# Side-chain substitutions in a minibinder against a mycobacterial cupin domain

A protein surface that mixes strand and loop backbone, apolar side chains and carboxylates poses a problem of chemical balance: a binder must cover the apolar groups while replacing the hydrogen bonds that polar groups lose with their water. Such a site on a cupin domain-containing protein from Mycobacteriaceae was the target of a 93-residue helical minibinder. All structures and effects described here were predicted, and none was measured.

Target sequence: MKDTIARTLHLATDDLPWVTTSPGFEMRVLHSRPEEGFTVSQIRAQPGVVHGWHRHSAPVFGYTTAGAWGHDENYEYRPGSYIFETPGVVHRFLNGPEVTEATFISYSDAEFINLETNEVTSRLTQAAMLDVYLCGCDDLGVPRPPVLT

Starting binder sequence: SKIELLAAKNRVIFESNITNKKDMIKLLQDIVKYGKDEKLKKLAKALKKEVEASDDDAPIFRAIAKIARQLKKVSEEELRIVLKILEDIAESQ

This is the structural model for those sequences.
Amino acid sequence: MKDTIARTLHLATDDLPWVTTSPGFEMRVLHSRPEEGFTVSQIRAQPGVVHGWHRHSAPVFGYTTAGAWGHDENYEYRPGSYIFETPGVVHRFLNGPEVTEATFISYSDAEFINLETNEVTSRLTQAAMLDVYLCGCDDLGVPRPPVLT
Amino acid sequence: SKIELLAAKNRVIFESNITNKKDMIKLLQDIVKYGKDEKLKKLAKALKKEVEASDDDAPIFRAIAKIARQLKKVSEEELRIVLKILEDIAESQ
């Protein structure tokens, strides 16, 4: 255990770098504890961005702070929307006409799905998510931020 | 616009399940073969080696991220080349 003493952990997020992880889609990792099964991350998506079909085998919690997005073209998730993604649901991210920001707490890896075959084509593990973020910080030439671990 | 081209490429990447090793290698190969942007081609060549060498999927996601960042810096002509490559991969599924 990196920290076995019970205490409150704090991270100020306003100045943390955003890393492009796919076209028009940025991410930052706030807290990563894969051995305890969860990652807290934030996303920032440009207008019209789609993030492909995937599922999680355990709960995902989401909270939207800017823009409008959804799992369909109704873009129901707006600032103040809380969502709970039931384990196993297959869905995709669709952004509306504005920049969207949201926070997610994920208890499992993301499994990308080929809808035609119903097969998992790849897994984005929590360790890989953190690695992609930190590698992106390196590529930007910025110091690696103090992600809670 | 450039934003519209990038959004279309994002859709094709994920709808084609380019997040698998085979299709990622094909994308990277075709960027090297057909692309005109030397920085992007050099990057694709290096990423292809990294994806081929690994037993897990992490290099696939690093490749997506690095390509996406480089695509912000290329010409509209290069974006259209990459979009065509992605569409061809999607149609082969």

In the starting model, the binder met the target through helix 4 and the loop following helix 1. At each step, a script made substitutions in the reference, meaning the best binder up to that point.

## Step 1: A58E/A65D

With A58E/A65D, the predicted association with the target deteriorated sharply. Both alanines lay in helix 4, where A58 rested against target A128 and A65 against target T21. The variant could not be placed reliably, so its contacts were unknown. Larger, charged side chains probably fitted poorly where methyl groups had sufficed, although either substitution could have been responsible. The starting design remained the reference.

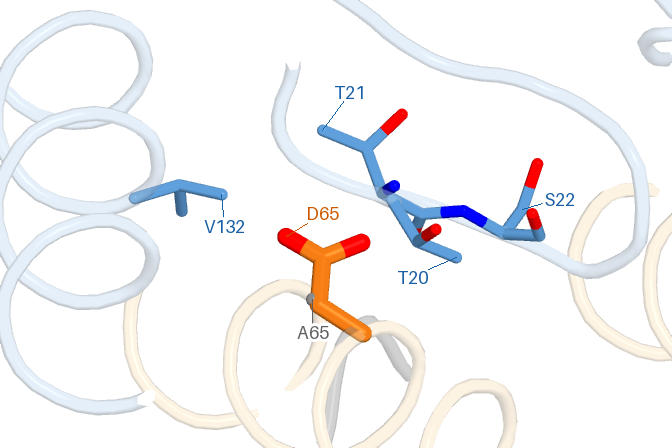
A65D laid onto the earlier design's pose, with the old side chain in gray, the new one in orange and target T20, T21, S22 and V132 in blue. These views use one predicted model apiece and draw its polar contacts as dashes; the text counts only contacts that most of the models share.

## Step 2: N20S/A65T

For predicted binding, N20S/A65T was strongly detrimental, and the pair was discarded. Binder S20 kept the loop's contact with target T121. T65 exchanged alanine's contact with target T21 for packing and a backbone hydrogen bond at target T20. Binder R69 lost its own hold on that threonine and reached target L140 and the D139 backbone. The branched side chain at 65 may therefore have displaced a useful neighbor.

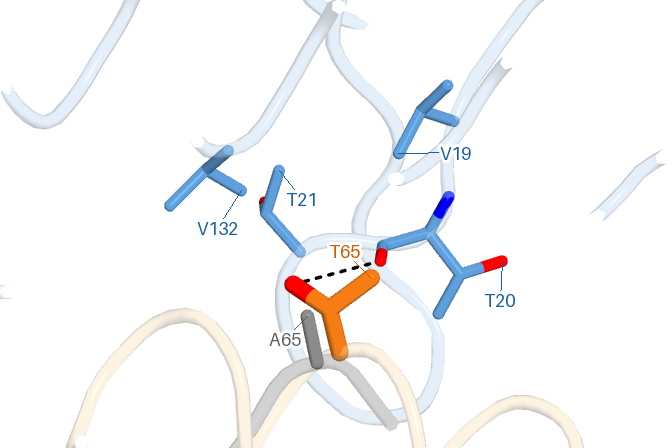
A65T with target V19, T20, T21 and V132.

## Step 3: F14L/K66F

Engineered into the reference, F14L/K66F greatly loosened modelled binding. In helix 1, F14 had only grazed target S22, whereas L14 settled against target P23 and the binder shifted on the target. Position 66 of helix 4 stayed at the fringe of target D139, so the new ring gained no real packing. These small local changes did not account for the size of the loss. Neither substitution was kept.

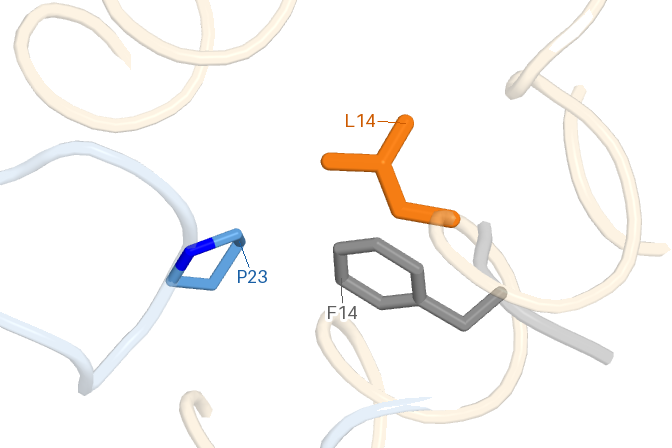
F14L beside target P23, with the old binder laid onto the new pose.

## Step 4: R62S/K72R

The computed affinity of the R62S/K72R variant was far lower than that of the reference, which was retained. In helix 4, R62 had formed a salt bridge with target D131, and K72 a hydrogen bond with target T20. No dependable binding mode emerged for the variant. Short, neutral serine cannot form that salt bridge, making R62S the likelier cause, although it was not tested alone.

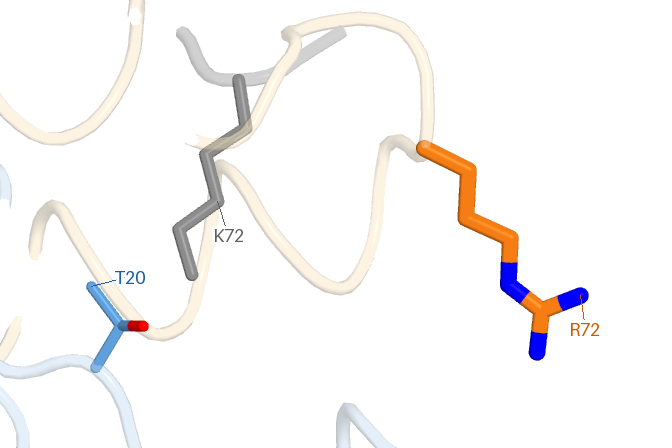
K72R laid onto the earlier design's pose, beside target T20.

## Step 5: T19N/R62N

T19N/R62N seemed to diminish predicted affinity severely and was rejected. Binder T19 had hydrogen-bonded to target S122 through both backbone and side chain, while binder R62 had paired with target D131. The variant's position on the target was again uncertain. A second large loss on removing R62 suggested that its charge mattered, but the loop substitution could also have contributed.

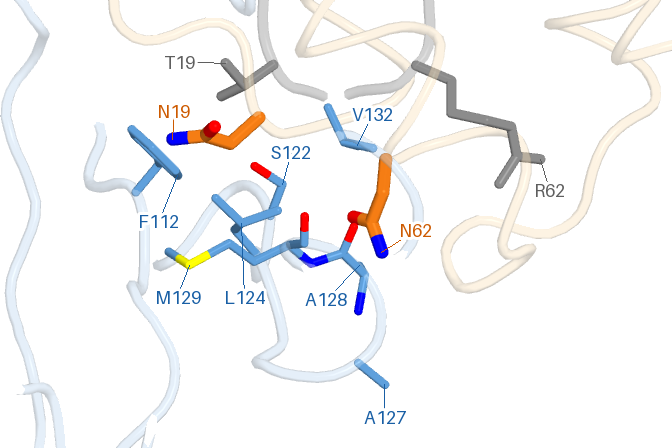
R62N and T19N laid onto the earlier design's pose, with target F112, S122, L124, A127, A128, M129 and V132.

## Step 6: N17A/D57F

The N17A/D57F substitutions left predicted affinity about the same. Loop position 17 had no persistent contact in either form. In helix 4, D57 had touched target S122 and hydrogen-bonded to the R123 backbone, whereas F57 lay along target T121, S122 and R123. Binder R11 gained contacts with target G24 and P47, and binder T19 a backbone hydrogen bond to target T121. These additions may have offset the lost bond. The reference was unchanged.

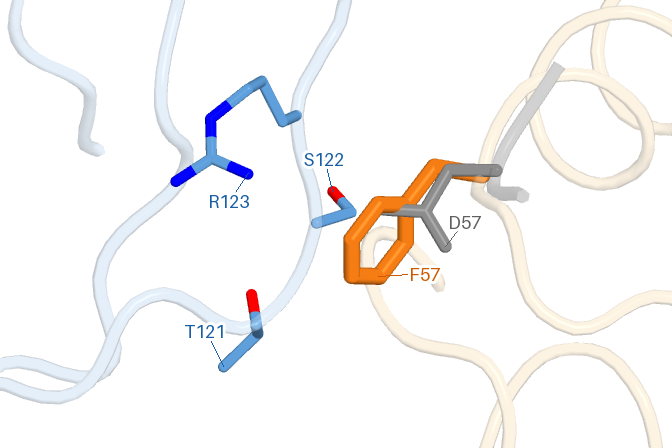
D57F with target T121, S122 and R123.

## Step 7: F14L/D57N

With F14L/D57N, the modelled association weakened, and the pair was dropped. L14 merely brushed target P23, much as F14 had brushed target S22. N57 preserved the hydrogen bond to the target R123 backbone, but both it and binder F61 ceased to pack against target S122. Looser coverage of this strand was one plausible cause, and the leucine, shared with step 3, was another.

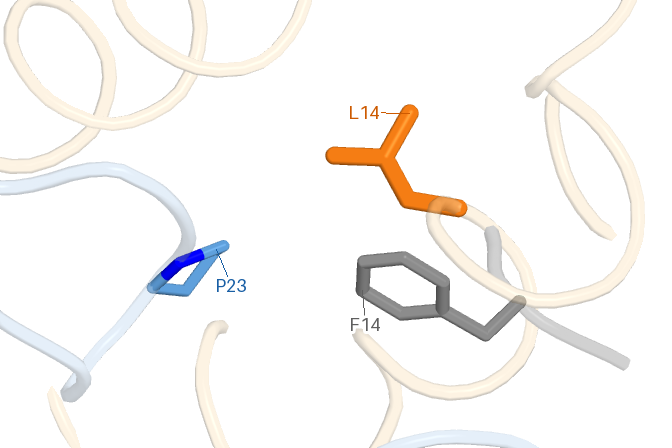
F14L near target P23, with the old binder superimposed on the new pose.

## Step 8: N10H/K66M

For computed binding, N10H/K66M was roughly neutral. Neither asparagine nor histidine at position 10 of helix 1 engaged the target steadily, and M66, like the lysine, only skirted target D139. A hydrogen bond appeared between binder E15 and target H51 without evident benefit. The result fitted an exchange of side chains that were contributing little, and the starting design stayed the reference.

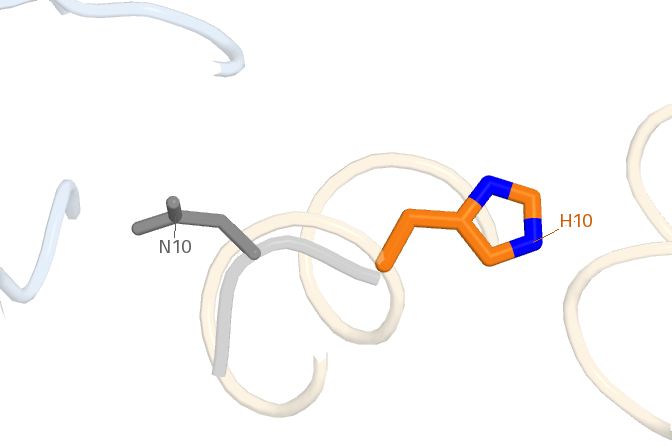
N10H with the old binder laid onto the new pose and no target residue close enough to be drawn.

## Step 9: N10S/E91K

Introduced into the reference, N10S/E91K tightened predicted binding. Where N10 had lacked a stable partner, S10 hydrogen-bonded to the backbone of target V50. Position 91, in helix 5, made no lasting contact before or after. A compact hydroxyl that tied helix 1 to a target loop was the simplest explanation, although a longer-range effect of the charge reversal could not be excluded. This variant became the reference.

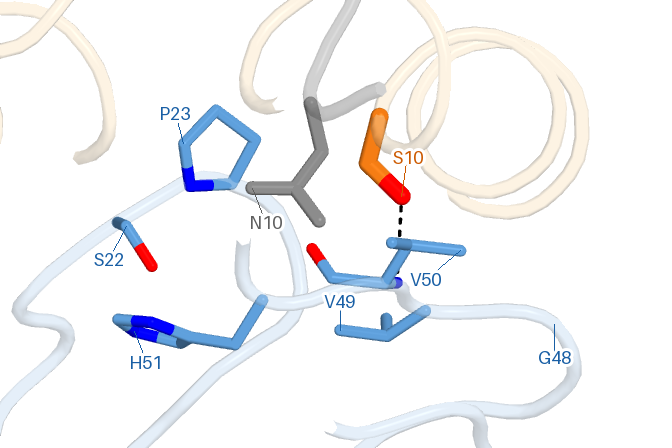
N10S with target S22, P23, G48, V49, V50 and H51.

## Step 10: F61W/K72E

The predicted affinity of the F61W/K72E variant was higher than that of the reference. F61 had lain against target F112, S122, R123 and L124. W61 kept the packing with target F112 and L124, extended it to H51, and hydrogen-bonded to S122 and the R123 backbone. E72, like the lysine, touched and hydrogen-bonded to target T20, whose hydroxyl can either donate or accept. Binder A7 also met target V49.

Tryptophan offers a broad ring and a polar NH, which plausibly suited an apolar patch bordered by backbone, but its effect was not separated from that of E72. Both substitutions were carried forward.

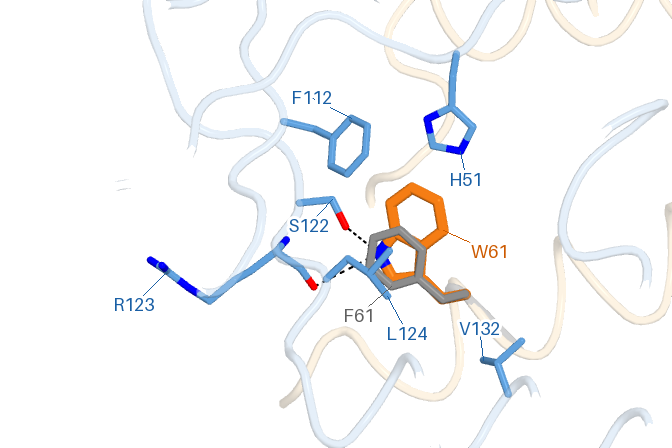
F61W with target H51, F112, S122, R123, L124 and V132.

## Step 11: F14H/R69I

F14H/R69I appeared to reduce modelled affinity greatly and was not adopted. In the reference, F14 now nestled among target S22, V50, H51, G52 and F112. The smaller, more polar histidine lost S22 and F112 from this set. I69 still touched target T20, but lacked arginine's hydrogen bond to that backbone and its salt bridge with target D139. New hydrogen bonds from the binder loop came alongside losses elsewhere and a close approach of like charges, binder R11 and target R92. Either substitution could have been costly.

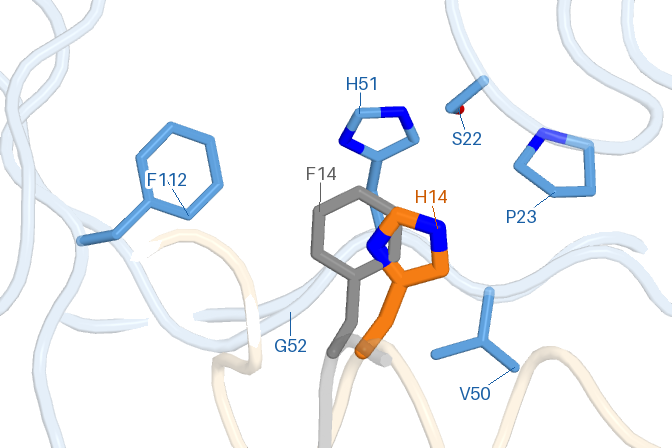
F14H with target S22, P23, V50, H51, G52 and F112.

## Step 12: A65L/R69Q

The A65L/R69Q substitutions severely compromised predicted affinity, and the reference stood. A65 had sat close enough to target T21 for their backbones to hydrogen-bond, while R69 had spanned target T20 and D139. The variant gave no trustworthy arrangement of the complex. Leucine was probably too bulky for so close an approach, and glutamine lacked arginine's charge and reach.

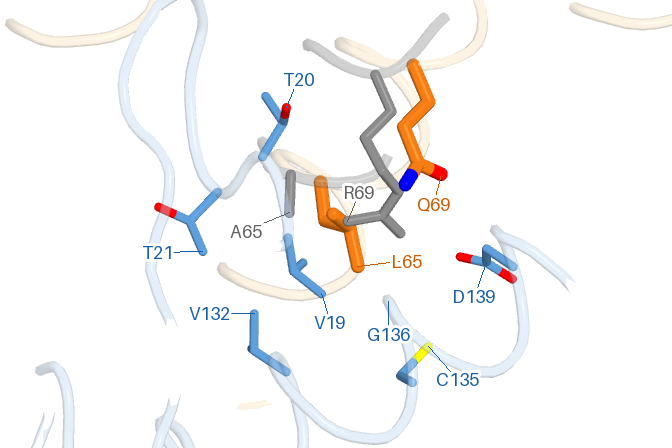
A65L and R69Q with target V19, T20, T21, V132, C135, G136 and D139.

## Step 13: S10N/T19V

With S10N/T19V, the computed association seemed to hold. The restored N10 now hydrogen-bonded to the backbones of target P23 and V50 and packed against P23 and V49, so serine was not unique in reaching these loops. Binder V19 retained the bond to target S122, which required only its main chain. Binder A7 lost contact with target G48 and V49, and W61 its bond to target S122. Gains and losses may have cancelled, and the reference was kept.

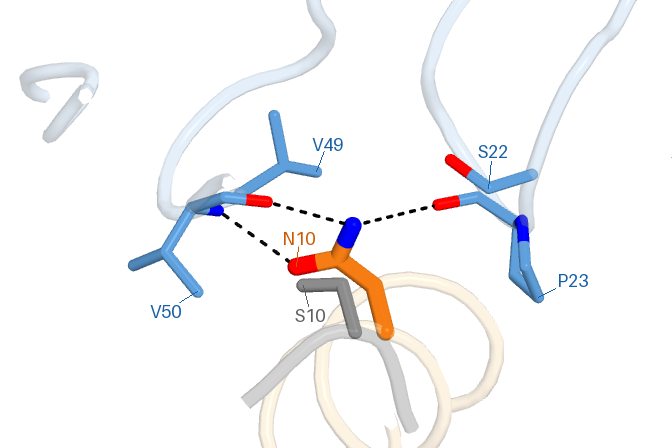
S10N with target S22, P23, V49 and V50.

## Step 14: I3M/K9R

For predicted binding, I3M/K9R was essentially neutral, and the pair was not retained. In helix 1, position 3 still leaned on target P47 and position 9 on target P23, while binder N17 lost its contact with target T121. Both substitutions preserved an aliphatic segment, which was apparently enough to cover these proline rings.

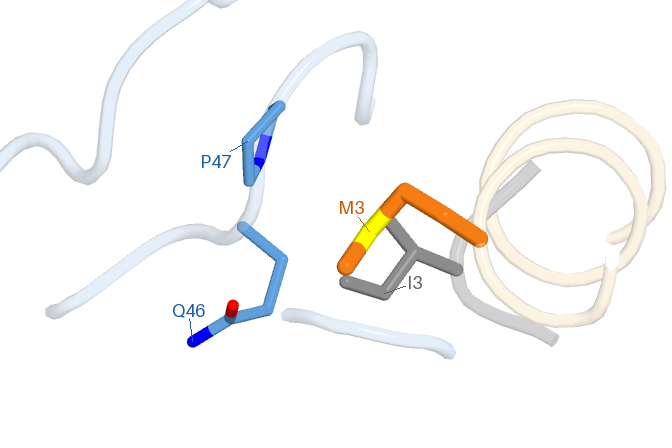
I3M with target Q46 and P47.

## Step 15: R11K/T19V

Built into the reference, R11K/T19V strengthened modelled binding, and the variant became the new reference. In helix 1, K11 stayed against target V50 but gave up arginine's hydrogen bond to the target G48 backbone. Binder V19 kept its main-chain bond to target S122.

Elsewhere, binder S10 gained packing with target V50, binder N17 bonded to the target I113 backbone, and binder R69 reached target V19. Contacts from binder A7, W61 and I64 to target V49, S122 and S22, respectively, were lost. This mixed exchange did not clearly explain the gain. T19V had brought no net improvement alongside S10N, but neither step isolated its effect.

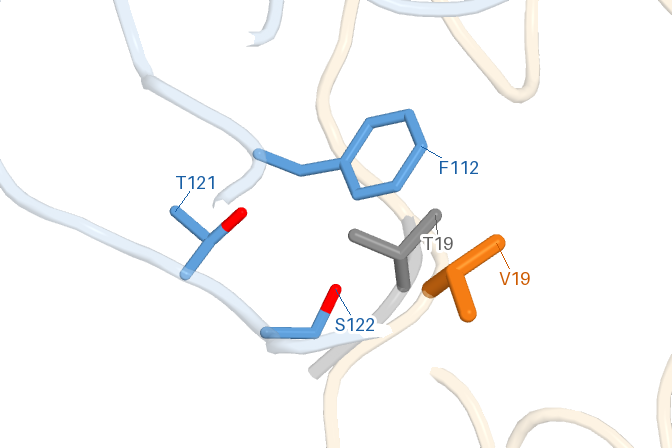
T19V with target F112, T121 and S122.

## Step 16: D57R/A68S

The expected affinity of the D57R/A68S variant was about the same as that of the reference, which stayed in place. R57 only skimmed target S122 and R123, without aspartate's hydrogen bond, and S68 occupied alanine's place in helix 4 against target S22 and P23. Binder W61 regained its bond to target S122, while binder R69 left target V19. The hydrogen bond from position 57 again appeared dispensable.

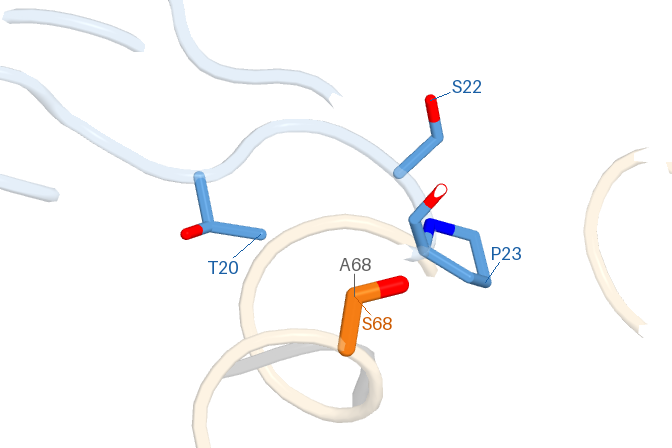
A68S with target T20, S22 and P23.

## Step 17: S10E/Y34N

S10E/Y34N was predicted to diminish affinity sharply and was rejected. E10 replaced serine's bond to the target V50 backbone with hydrogen bonds to target S22 and H51, and packed against S22, P23 and V49. Binder I3 lost target P47, and binder L6 lost target P23 and G24, suggesting that the longer, charged side chain pushed the start of helix 1 away. Position 34, in helix 2, had no steady target contact in either form, although removing the tyrosine might have disturbed the binder's fold.

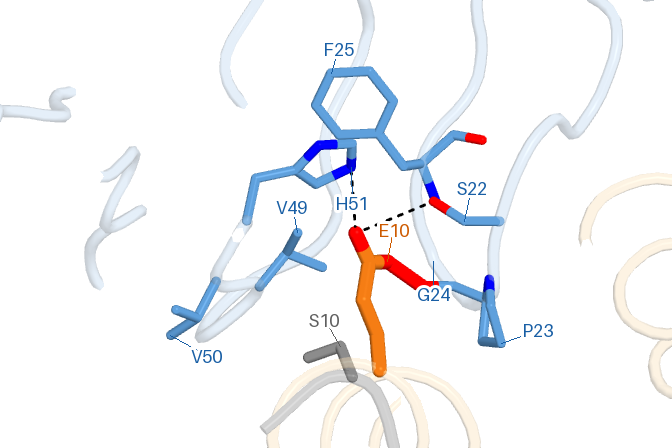
S10E with target S22, P23, G24, F25, V49, V50 and H51.

## The design carrying N10S/R11K/T19V/F61W/K72E/E91K

The best design overall was that of step 15, which also carried the substitutions of steps 9 and 10. Its predicted binding was far better than that of the starting design, and its interface was modelled with confidence.

Final binder sequence: SKIELLAAKSKVIFESNIVNKKDMIKLLQDIVKYGKDEKLKKLAKALKKEVEASDDDAPIWRAIAKIARQLEKVSEEELRIVLKILEDIAKSQ

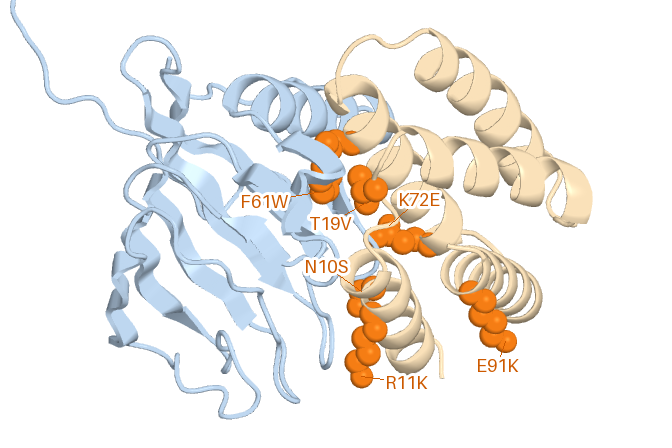
The final complex, with the target in pale blue, the binder in pale orange and the side chains that differ from the start as orange spheres.

## What the predictions favored at this site

Because substitutions came in pairs, the preferences at single positions remained inferences. In binder helix 4, the predictions favored a large aromatic residue at 61, preferably tryptophan, against target H51, F112 and L124. They also favored arginines at 62 and 69, paired with target D131 and D139, and alanine at 65, close against target T21.

In helix 1, they favored phenylalanine at 14 over target S22 and V50 to G52, and a small, neutral hydrogen-bonding residue at 10 for the target V50 backbone. In the best model, binder K11 also covered target V50, and binder E15 paired with target R92. Loop position 19 held target S122 through its main chain and accepted valine. Binder positions 3, 9, 57 and 68 tolerated some variation, and 72 reached target T20 as either lysine or glutamate.

The predictions argued against removing either helix 4 arginine, adding bulk or charge at 65, replacing F14 with leucine or histidine, and placing glutamate at 10. New hydrogen bonds were a poor guide on their own, since several appeared in variants that lost neighboring contacts and were predicted to bind far more weakly.